# Tuning a minibinder against a Synechococcus ABM domain-containing protein

The target is an ABM domain-containing protein from an unclassified Synechococcus.

Target sequence: MQASSLNEQQILVIASMKIKFAEQERSDFYRVTNTLIQKTIMIENPIQYTCCENINDPTDFTWNETWPSKSALDKHFSSDHVQEWLRWVQPSLIEPIKAIFVETTKTTAL

Starting binder sequence: GLFPDAGEYDFYFFPADPDDPDLTVLIISRPSSGSKAAIIRDEEAGETVVIEPEPDADAFFAKLDAAIERERARRRARRR

Computed backbone of the complex, before any changes:
Amino acid sequence: MQASSLNEQQILVIASMKIKFAEQERSDFYRVTNTLIQKTIMIENPIQYTCCENINDPTDFTWNETWPSKSALDKHFSSDHVQEWLRWVQPSLIEPIKAIFVETTKTTAL
Amino acid sequence: GLFPDAGEYDFYFFPADPDDPDLTVLIISRPSSGSKAAIIRDEEAGETVVIEPEPDADAFFAKLDAAIERERARRRARRR
Repeated sequence: MQASSLNEQQILVIASMKIKFAEQERSDFYRVTNTLIQKTIMIENPIQYTCCENINDPTDFTWNETWPSKSALDKHFSSDHVQEWLRWVQPSLIEPIKAIFVETTKTTAL
Repeated sequence: GLFPDAGEYDFYFFPADPDDPDLTVLIISRPSSGSKAAIIRDEEAGETVVIEPEPDADAFFAKLDAAIERERARRRARRR
């Protein structure tokens, strides 16, 4: 009966990715990535799941995610929709994706 | 799980073999400790294999190489 303590810690994710658009139209990235976002919301129901473009660097995108548990986050990274999207986006990545994961006990969506 | 600790993580995604681009690897690396986990995916079958976080780099790459070879063998057998 150890699931309750694990389920009480939410996980915040701030991830940075940099995309080269020479091989890929920006509009395609928006469309395909929005499909990933809608699937994630519908299937996994995260607390927060958004992707934002840096106004100071148009190649730089920041993911802001909040998950109800480490288990939910593990399932997200292992899911078909995330893995298929990673395969699709990988040739356009300038550098490895970097993320900061933070454990918290409470969040409120805006 | 894949993310035992809070902190910074790097994600490396690549095909396991340029001659077999449908076998992909995601390495999840924690720079502060050197610990690594992986997700190996057969993109044709939609199947995944997980390597749990391993702090010893030699042990991690031994597990990764073995898992990749097992998946290559399964894929070769399926293609006959």

Every structure and every effect on binding described here comes from a computer model's assessment of the interface, and none has been measured.

## The N-terminal loop and the face of the sheet

How would you rate Ala6Trp, in the binder's N-terminal loop, for affinity: positive, negative or null?

Prediction: Negative, most likely, so the starting design remains the baseline. Ala6 rests against the target's Glu103, whereas tryptophan only grazes Phe101, Val102 and Glu103. The binder's Leu2 and Ile39 also lose their packing against target Asp74 and Phe77, respectively, suggesting that the large ring disturbs the wider fit.

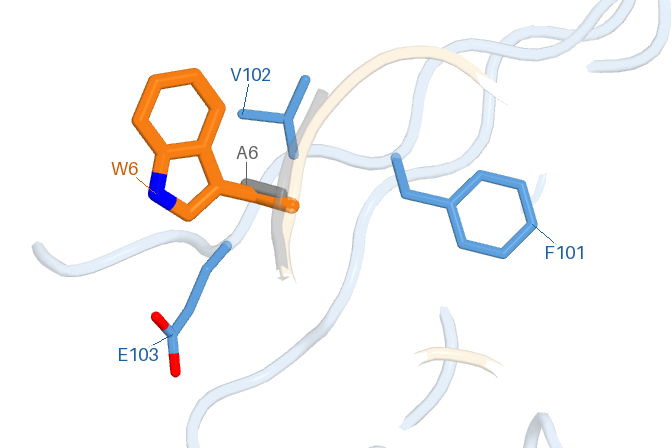
Ala6Trp near target Phe101, Val102 and Glu103, with the old side chain in gray, the new one in orange and target residues in blue. The close-ups each come from a single predicted structure, whose polar contacts are dashed; a bond that most other predictions lack is treated as absent in the text.

Does Ile39Gln, on the binder's third strand, weaken binding?

Prediction: Yes, it probably does. Isoleucine lies against the target's Phe77 and Ser78. Glutamine keeps the Phe77 contact and hydrogen-bonds to Ser78 and Gln83, but binder Leu2 lets go of target Asp74, and binder Arg41 stops packing against target Asp80. The new hydrogen bonds apparently do not repay those losses.

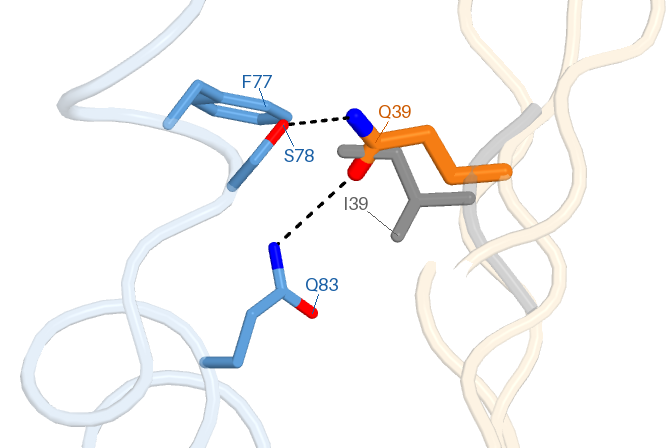
Ile39Gln beside target Phe77, Ser78 and Gln83.

What would you expect Phe13Met, on the binder's first strand, to do to binding, if anything?

Prediction: Probably nothing, and the baseline stays. Methionine reaches the same residues of the target helix as phenylalanine: Leu86, Arg87 and Gln90. A flexible hydrophobic chain seems able to stand in for the ring. Extra contacts elsewhere, with target Phe77 and Gln83, bring no evident benefit.

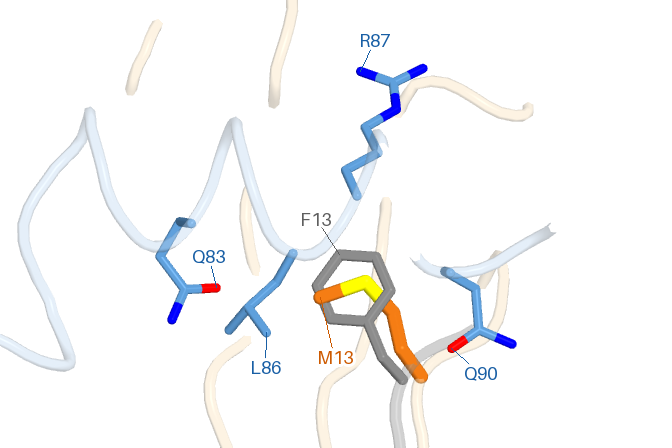
Phe13Met with target Gln83, Leu86, Arg87 and Gln90.

Can you make Leu26Ala, on the binder's second strand, without worrying about losing binding?

Prediction: Yes, binding is expected to hold steady, though the mutation is not kept. Leucine touches target Leu86, while alanine only brushes Gln83. Neighbours may compensate: the binder's Phe13 and Ile28 both gain contact with target Phe77, even as some packing against Asp74 and Arg87 disappears.

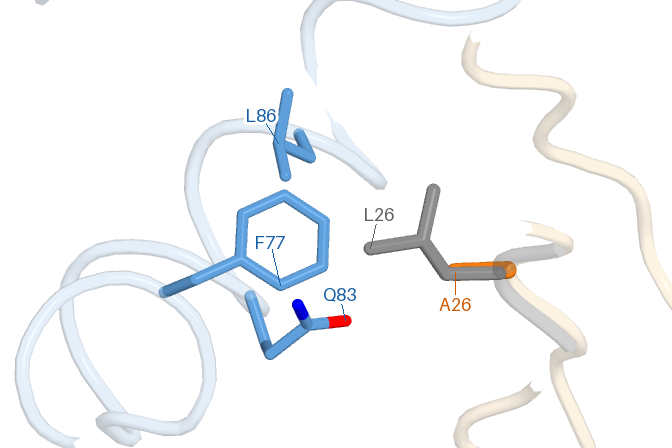
Leu26Ala with target Phe77, Gln83 and Leu86.

True or false: Leu2Arg, near the binder's N-terminus, strengthens binding?

Prediction: False; modelled binding gets much weaker. Leu2 leans on the target's Asp74 and hydrogen-bonds to it through the backbone. Arginine might look like a natural partner for aspartate, yet this design cannot be placed reliably on the target. Leucine's fit may matter more here than an opposite charge.

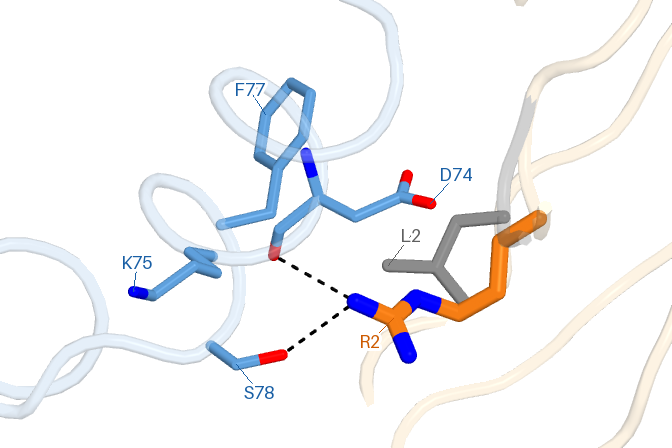
Leu2Arg with target Asp74, Lys75, Phe77 and Ser78.

Is Ala6Pro, in the same binder loop, positive, negative or null for affinity?

Prediction: Null, most likely, so alanine stays. Proline sits against target Glu103 just as alanine does, and the only contact lost is between binder Ile39 and target Ser78. The loop appears to tolerate proline's restricted backbone at this position.

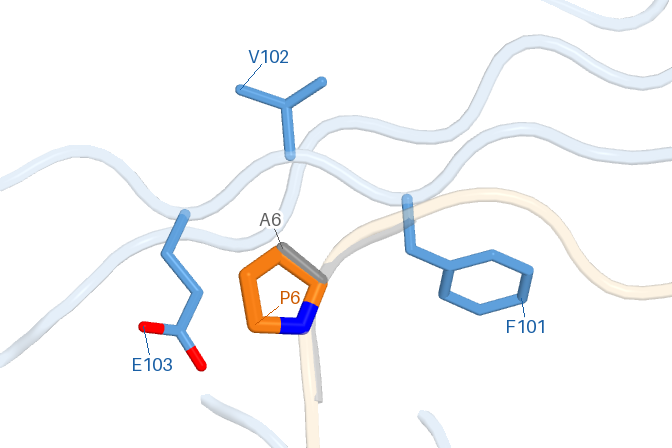
Ala6Pro near target Phe101, Val102 and Glu103.

Does Phe11Lys, on the binder's first strand, weaken binding?

Prediction: Yes, predicted binding falls sharply. Phe11 nestles among the target's Phe77, Ile97, Ala99 and Phe101, while its backbone pairs with that of Ile97. With lysine, no dependable binding arrangement emerges. A likely reason is the cost of putting a charge into a hydrophobic patch while removing the ring that covers it.

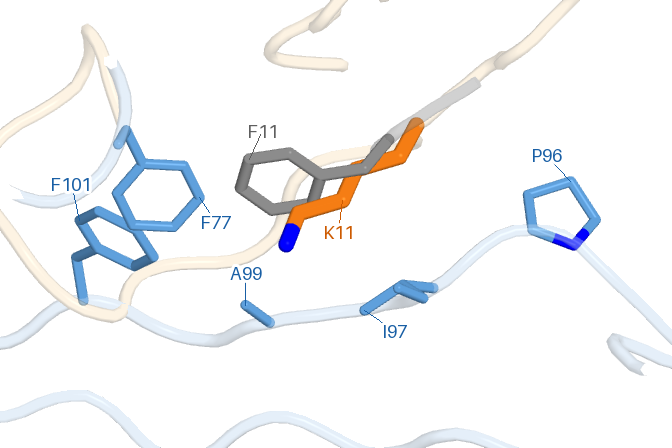
Phe11Lys, laid onto the baseline's pose, with target Phe77, Ile97, Ala99 and Phe101.

What, if anything, should Phe13Ser on that same strand do to the strength of binding?

Prediction: Probably weaken it. The binder's placement becomes uncertain, so the new contacts cannot be read. Small, polar serine presumably cannot cover target Leu86, Arg87 and Gln90 as phenylalanine does. Together with the methionine design, this points to a need for hydrophobic bulk, aromatic or otherwise.

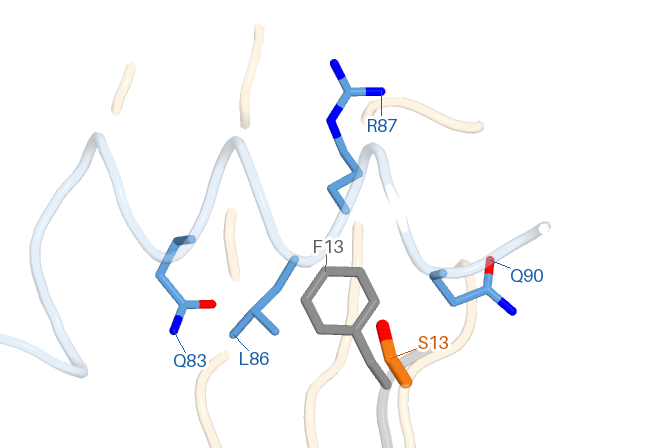
Phe13Ser with target Gln83, Leu86, Arg87 and Gln90.

Can you put Ala6Ile into the binder's N-terminal loop without losing binding?

Prediction: Yes, computed binding stays about level, and the baseline is unchanged. Isoleucine keeps the contact with target Glu103 and adds one with Val102. Position 6 thus accepts alanine, proline and isoleucine about equally, and only the much larger tryptophan has carried a cost.

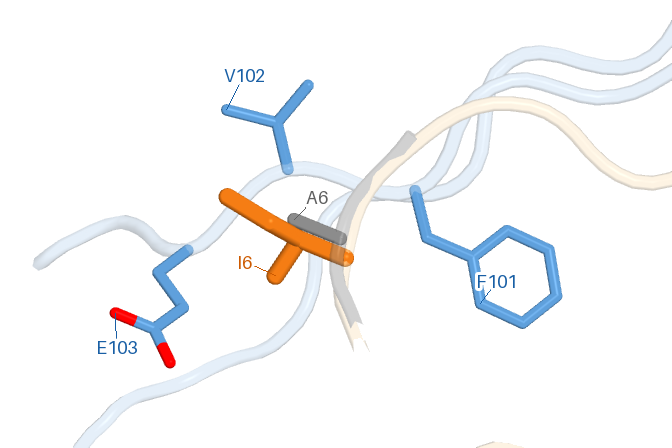
Ala6Ile near target Phe101, Val102 and Glu103.

## The target's charged helix and the paired strands

True or false: Glu43Arg, in the loop after the binder's third strand, strengthens binding?

Prediction: True, modelled binding improves greatly, and this design becomes the baseline. Glutamate lies against target Arg87. Arginine keeps that contact and also reaches target Glu84, packing against it and forming a salt bridge. That pairing seems to outweigh the repulsion of bringing a positive charge close to Arg87.

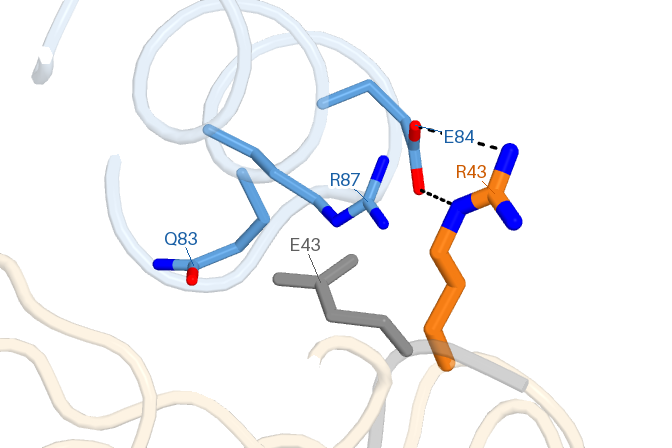
Glu43Arg beside target Gln83, Glu84 and Arg87.

Would you rate Gly7Tyr, just before the binder's first strand, as positive, negative or null for affinity?

Prediction: Strongly negative, most likely. Gly7 forms a backbone-to-backbone hydrogen bond with target Phe101, and the tyrosine design has no trustworthy docked position. Glycine can adopt backbone angles and fit spaces that other residues cannot, and either ability may be needed here.

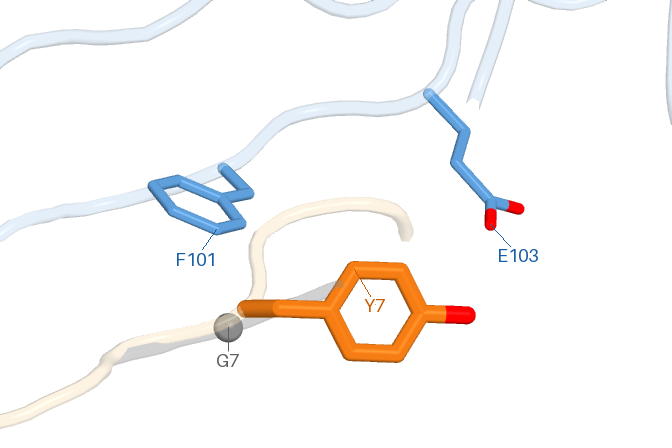
Gly7Tyr with target Phe101 and Glu103.

Does Asp10Thr, on the binder's first strand, weaken binding?

Prediction: No, it is predicted to strengthen it, and the mutation joins Arg43 in the baseline. Aspartate's salt bridge with target Lys98 gives way to threonine's contact with Pro96. Exposed salt bridges often contribute little, and threonine suits a β-strand better than aspartate, so it may steady the strand that pairs with the target.

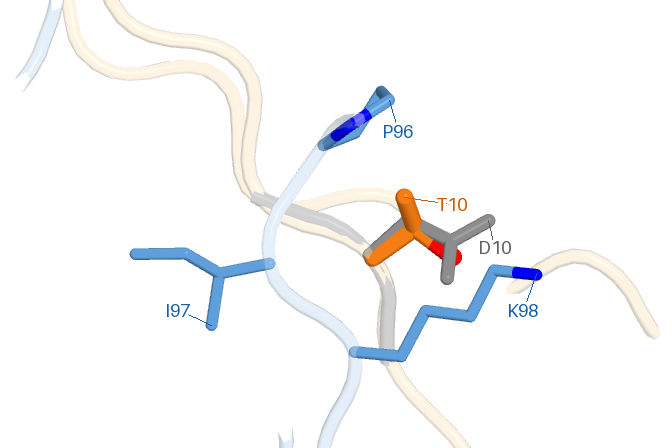
Asp10Thr beside target Pro96, Ile97 and Lys98.

What effect on binding would you expect from Phe11Tyr, at the next binder position?

Prediction: Probably a weakening. Tyrosine keeps the backbone bond to target Ile97 and the packing with Phe77, Ile97 and Ala99. It even touches Phe101, a contact Phe11 lacks in the current baseline, so the contacts do not explain the drop. Burying a hydroxyl in this greasy patch may be costly, which would fit the lysine result.

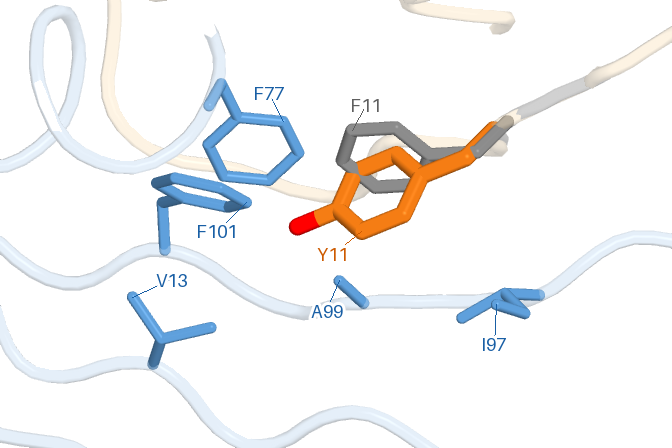
Phe11Tyr among target Val13, Phe77, Ile97, Ala99 and Phe101.

## The edges of the interface

Could you order Leu2Ala, in the binder's N-terminal loop, without worrying about binding?

Prediction: No, binding is expected to drop steeply. Alanine preserves the backbone hydrogen bond to target Asp74 but loses leucine's packing there, and a new contact from binder Phe3 to Asp74 does not rescue it. With arginine also faring badly, leucine's size and nonpolar character both seem important.

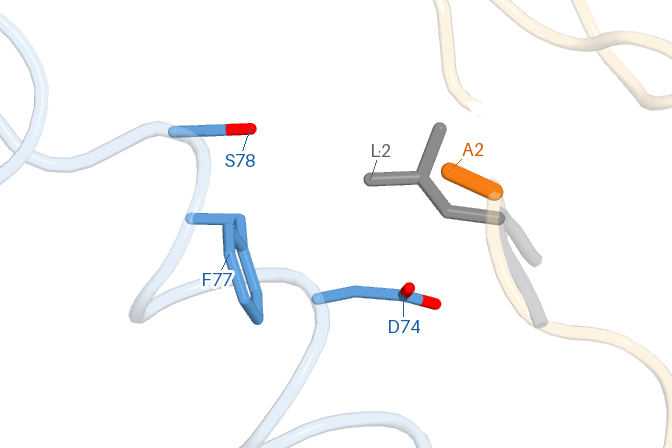
Leu2Ala with target Asp74, Phe77 and Ser78.

True or false: Arg43Asp, in the loop following the binder's third strand, strengthens binding?

Prediction: False; computed binding is far weaker. Aspartate trades the salt bridge with target Glu84 for one with Arg87 and brings its negative charge close to Glu84. Binder Pro21 also loses a backbone hydrogen bond to target Arg87. Both acidic residues tried here trail arginine, suggesting that Glu84 is the charge to complement.

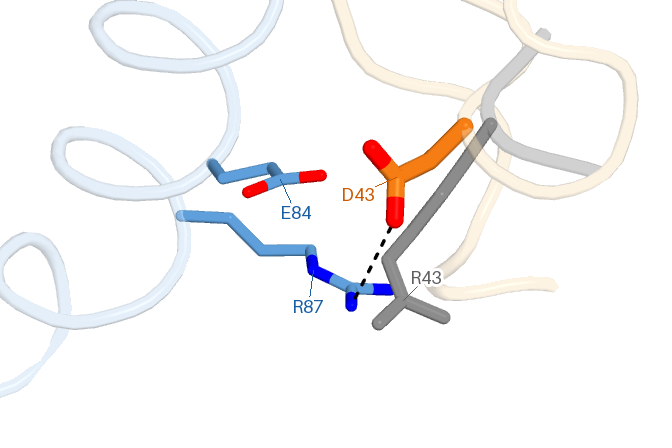
Arg43Asp with target Glu84 and Arg87.

How does Thr24Glu, on the binder's second strand, rate for affinity: positive, negative or null?

Prediction: Negative, most likely. Threonine hardly reaches target Gln83, while glutamate lies along Arg87 and forms a salt bridge with it. However, Arg87 loses its hydrogen bond to the backbone of binder Pro21 and its salt bridge with binder Asp22. The new partner appears to displace the existing ones at a net cost.

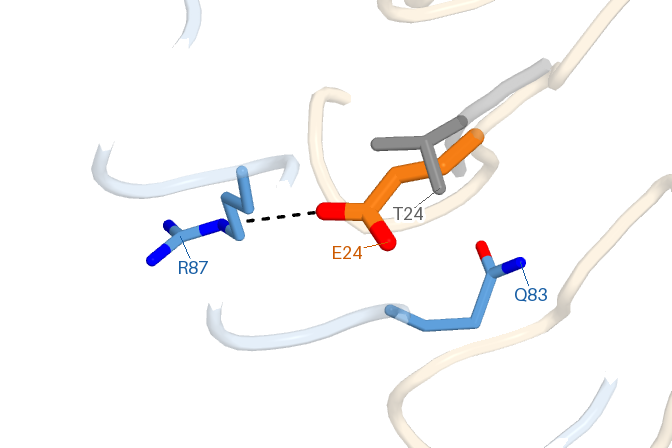
Thr24Glu beside target Gln83 and Arg87.

Does Thr10Trp, on the binder's first strand, weaken binding?

Prediction: No, modelled binding looks unaffected, and threonine stays. The contact shifts from target Pro96 to Lys98. Since two such different side chains perform alike, the earlier gain may owe more to replacing aspartate with an uncharged, strand-friendly residue than to touching Pro96.

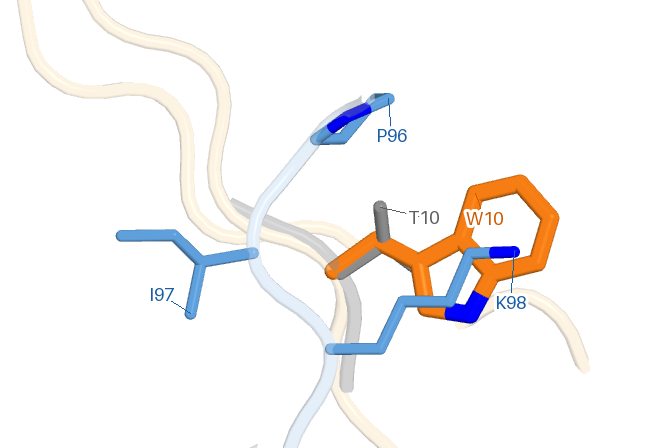
Thr10Trp beside target Pro96, Ile97 and Lys98.

What would you expect Arg41Tyr, on the binder's third strand, to do to binding, if anything?

Prediction: Probably strengthen it, and the mutation is carried forward. In the baseline, arginine forms a salt bridge with target Asp80 and touches Gln83. Tyrosine lies against both and hydrogen-bonds to Asp80 and Glu84. Its rigid ring may fit the helix surface better while still offering the acids a polar partner.

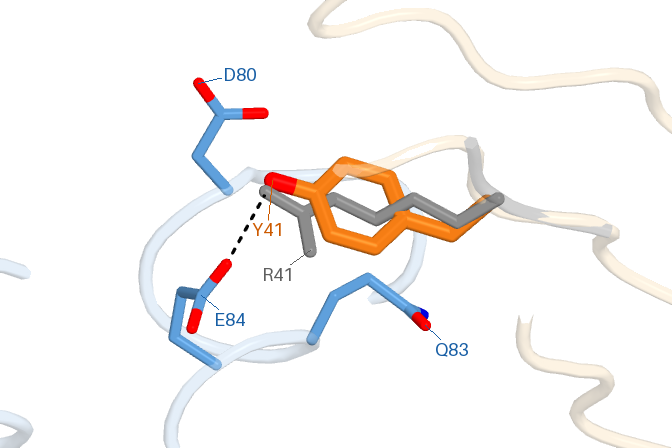
Arg41Tyr with target Asp80, Gln83 and Glu84.

## The whole interface

The best design combines Asp10Thr, Arg41Tyr and Glu43Arg. It is predicted to bind far better than the starting design, and its interface is modelled with confidence.

Final binder sequence: GLFPDAGEYTFYFFPADPDDPDLTVLIISRPSSGSKAAIIYDREAGETVVIEPEPDADAFFAKLDAAIERERARRRARRR

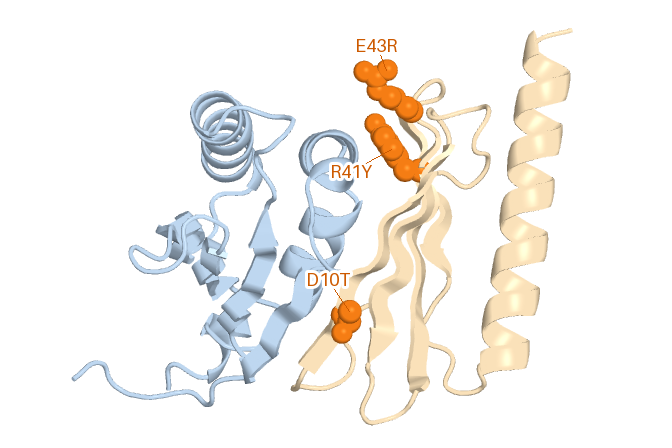
The final complex, with the target in pale blue, the binder in pale orange and the side chains that differ from the start as orange spheres.

The predictions favor a binder that pairs with the target's strand, using the backbones of Gly7, Tyr9 and Phe11 to bond with target Phe101, Ala99 and Ile97. Around that pairing, they favor phenylalanine at binder position 11 for the hydrophobic patch by target Phe77, leucine at position 2 against target Asp74, and a sizeable hydrophobic residue, phenylalanine or methionine, at position 13 beside target Leu86.

The predicted gains come from arginine at position 43 pairing with target Glu84, tyrosine at position 41 engaging target Asp80 and Glu84, and an uncharged residue such as threonine or tryptophan at position 10. Position 6 tolerates small to medium side chains, and position 26 can shrink to alanine.

The same predictions argue against lysine or tyrosine at position 11, arginine or alanine at 2, tyrosine in place of Gly7, tryptophan at 6, serine at 13 and glutamine in place of Ile39. They also disfavor acidic residues at positions 24 and 43, even when these form a salt bridge with target Arg87.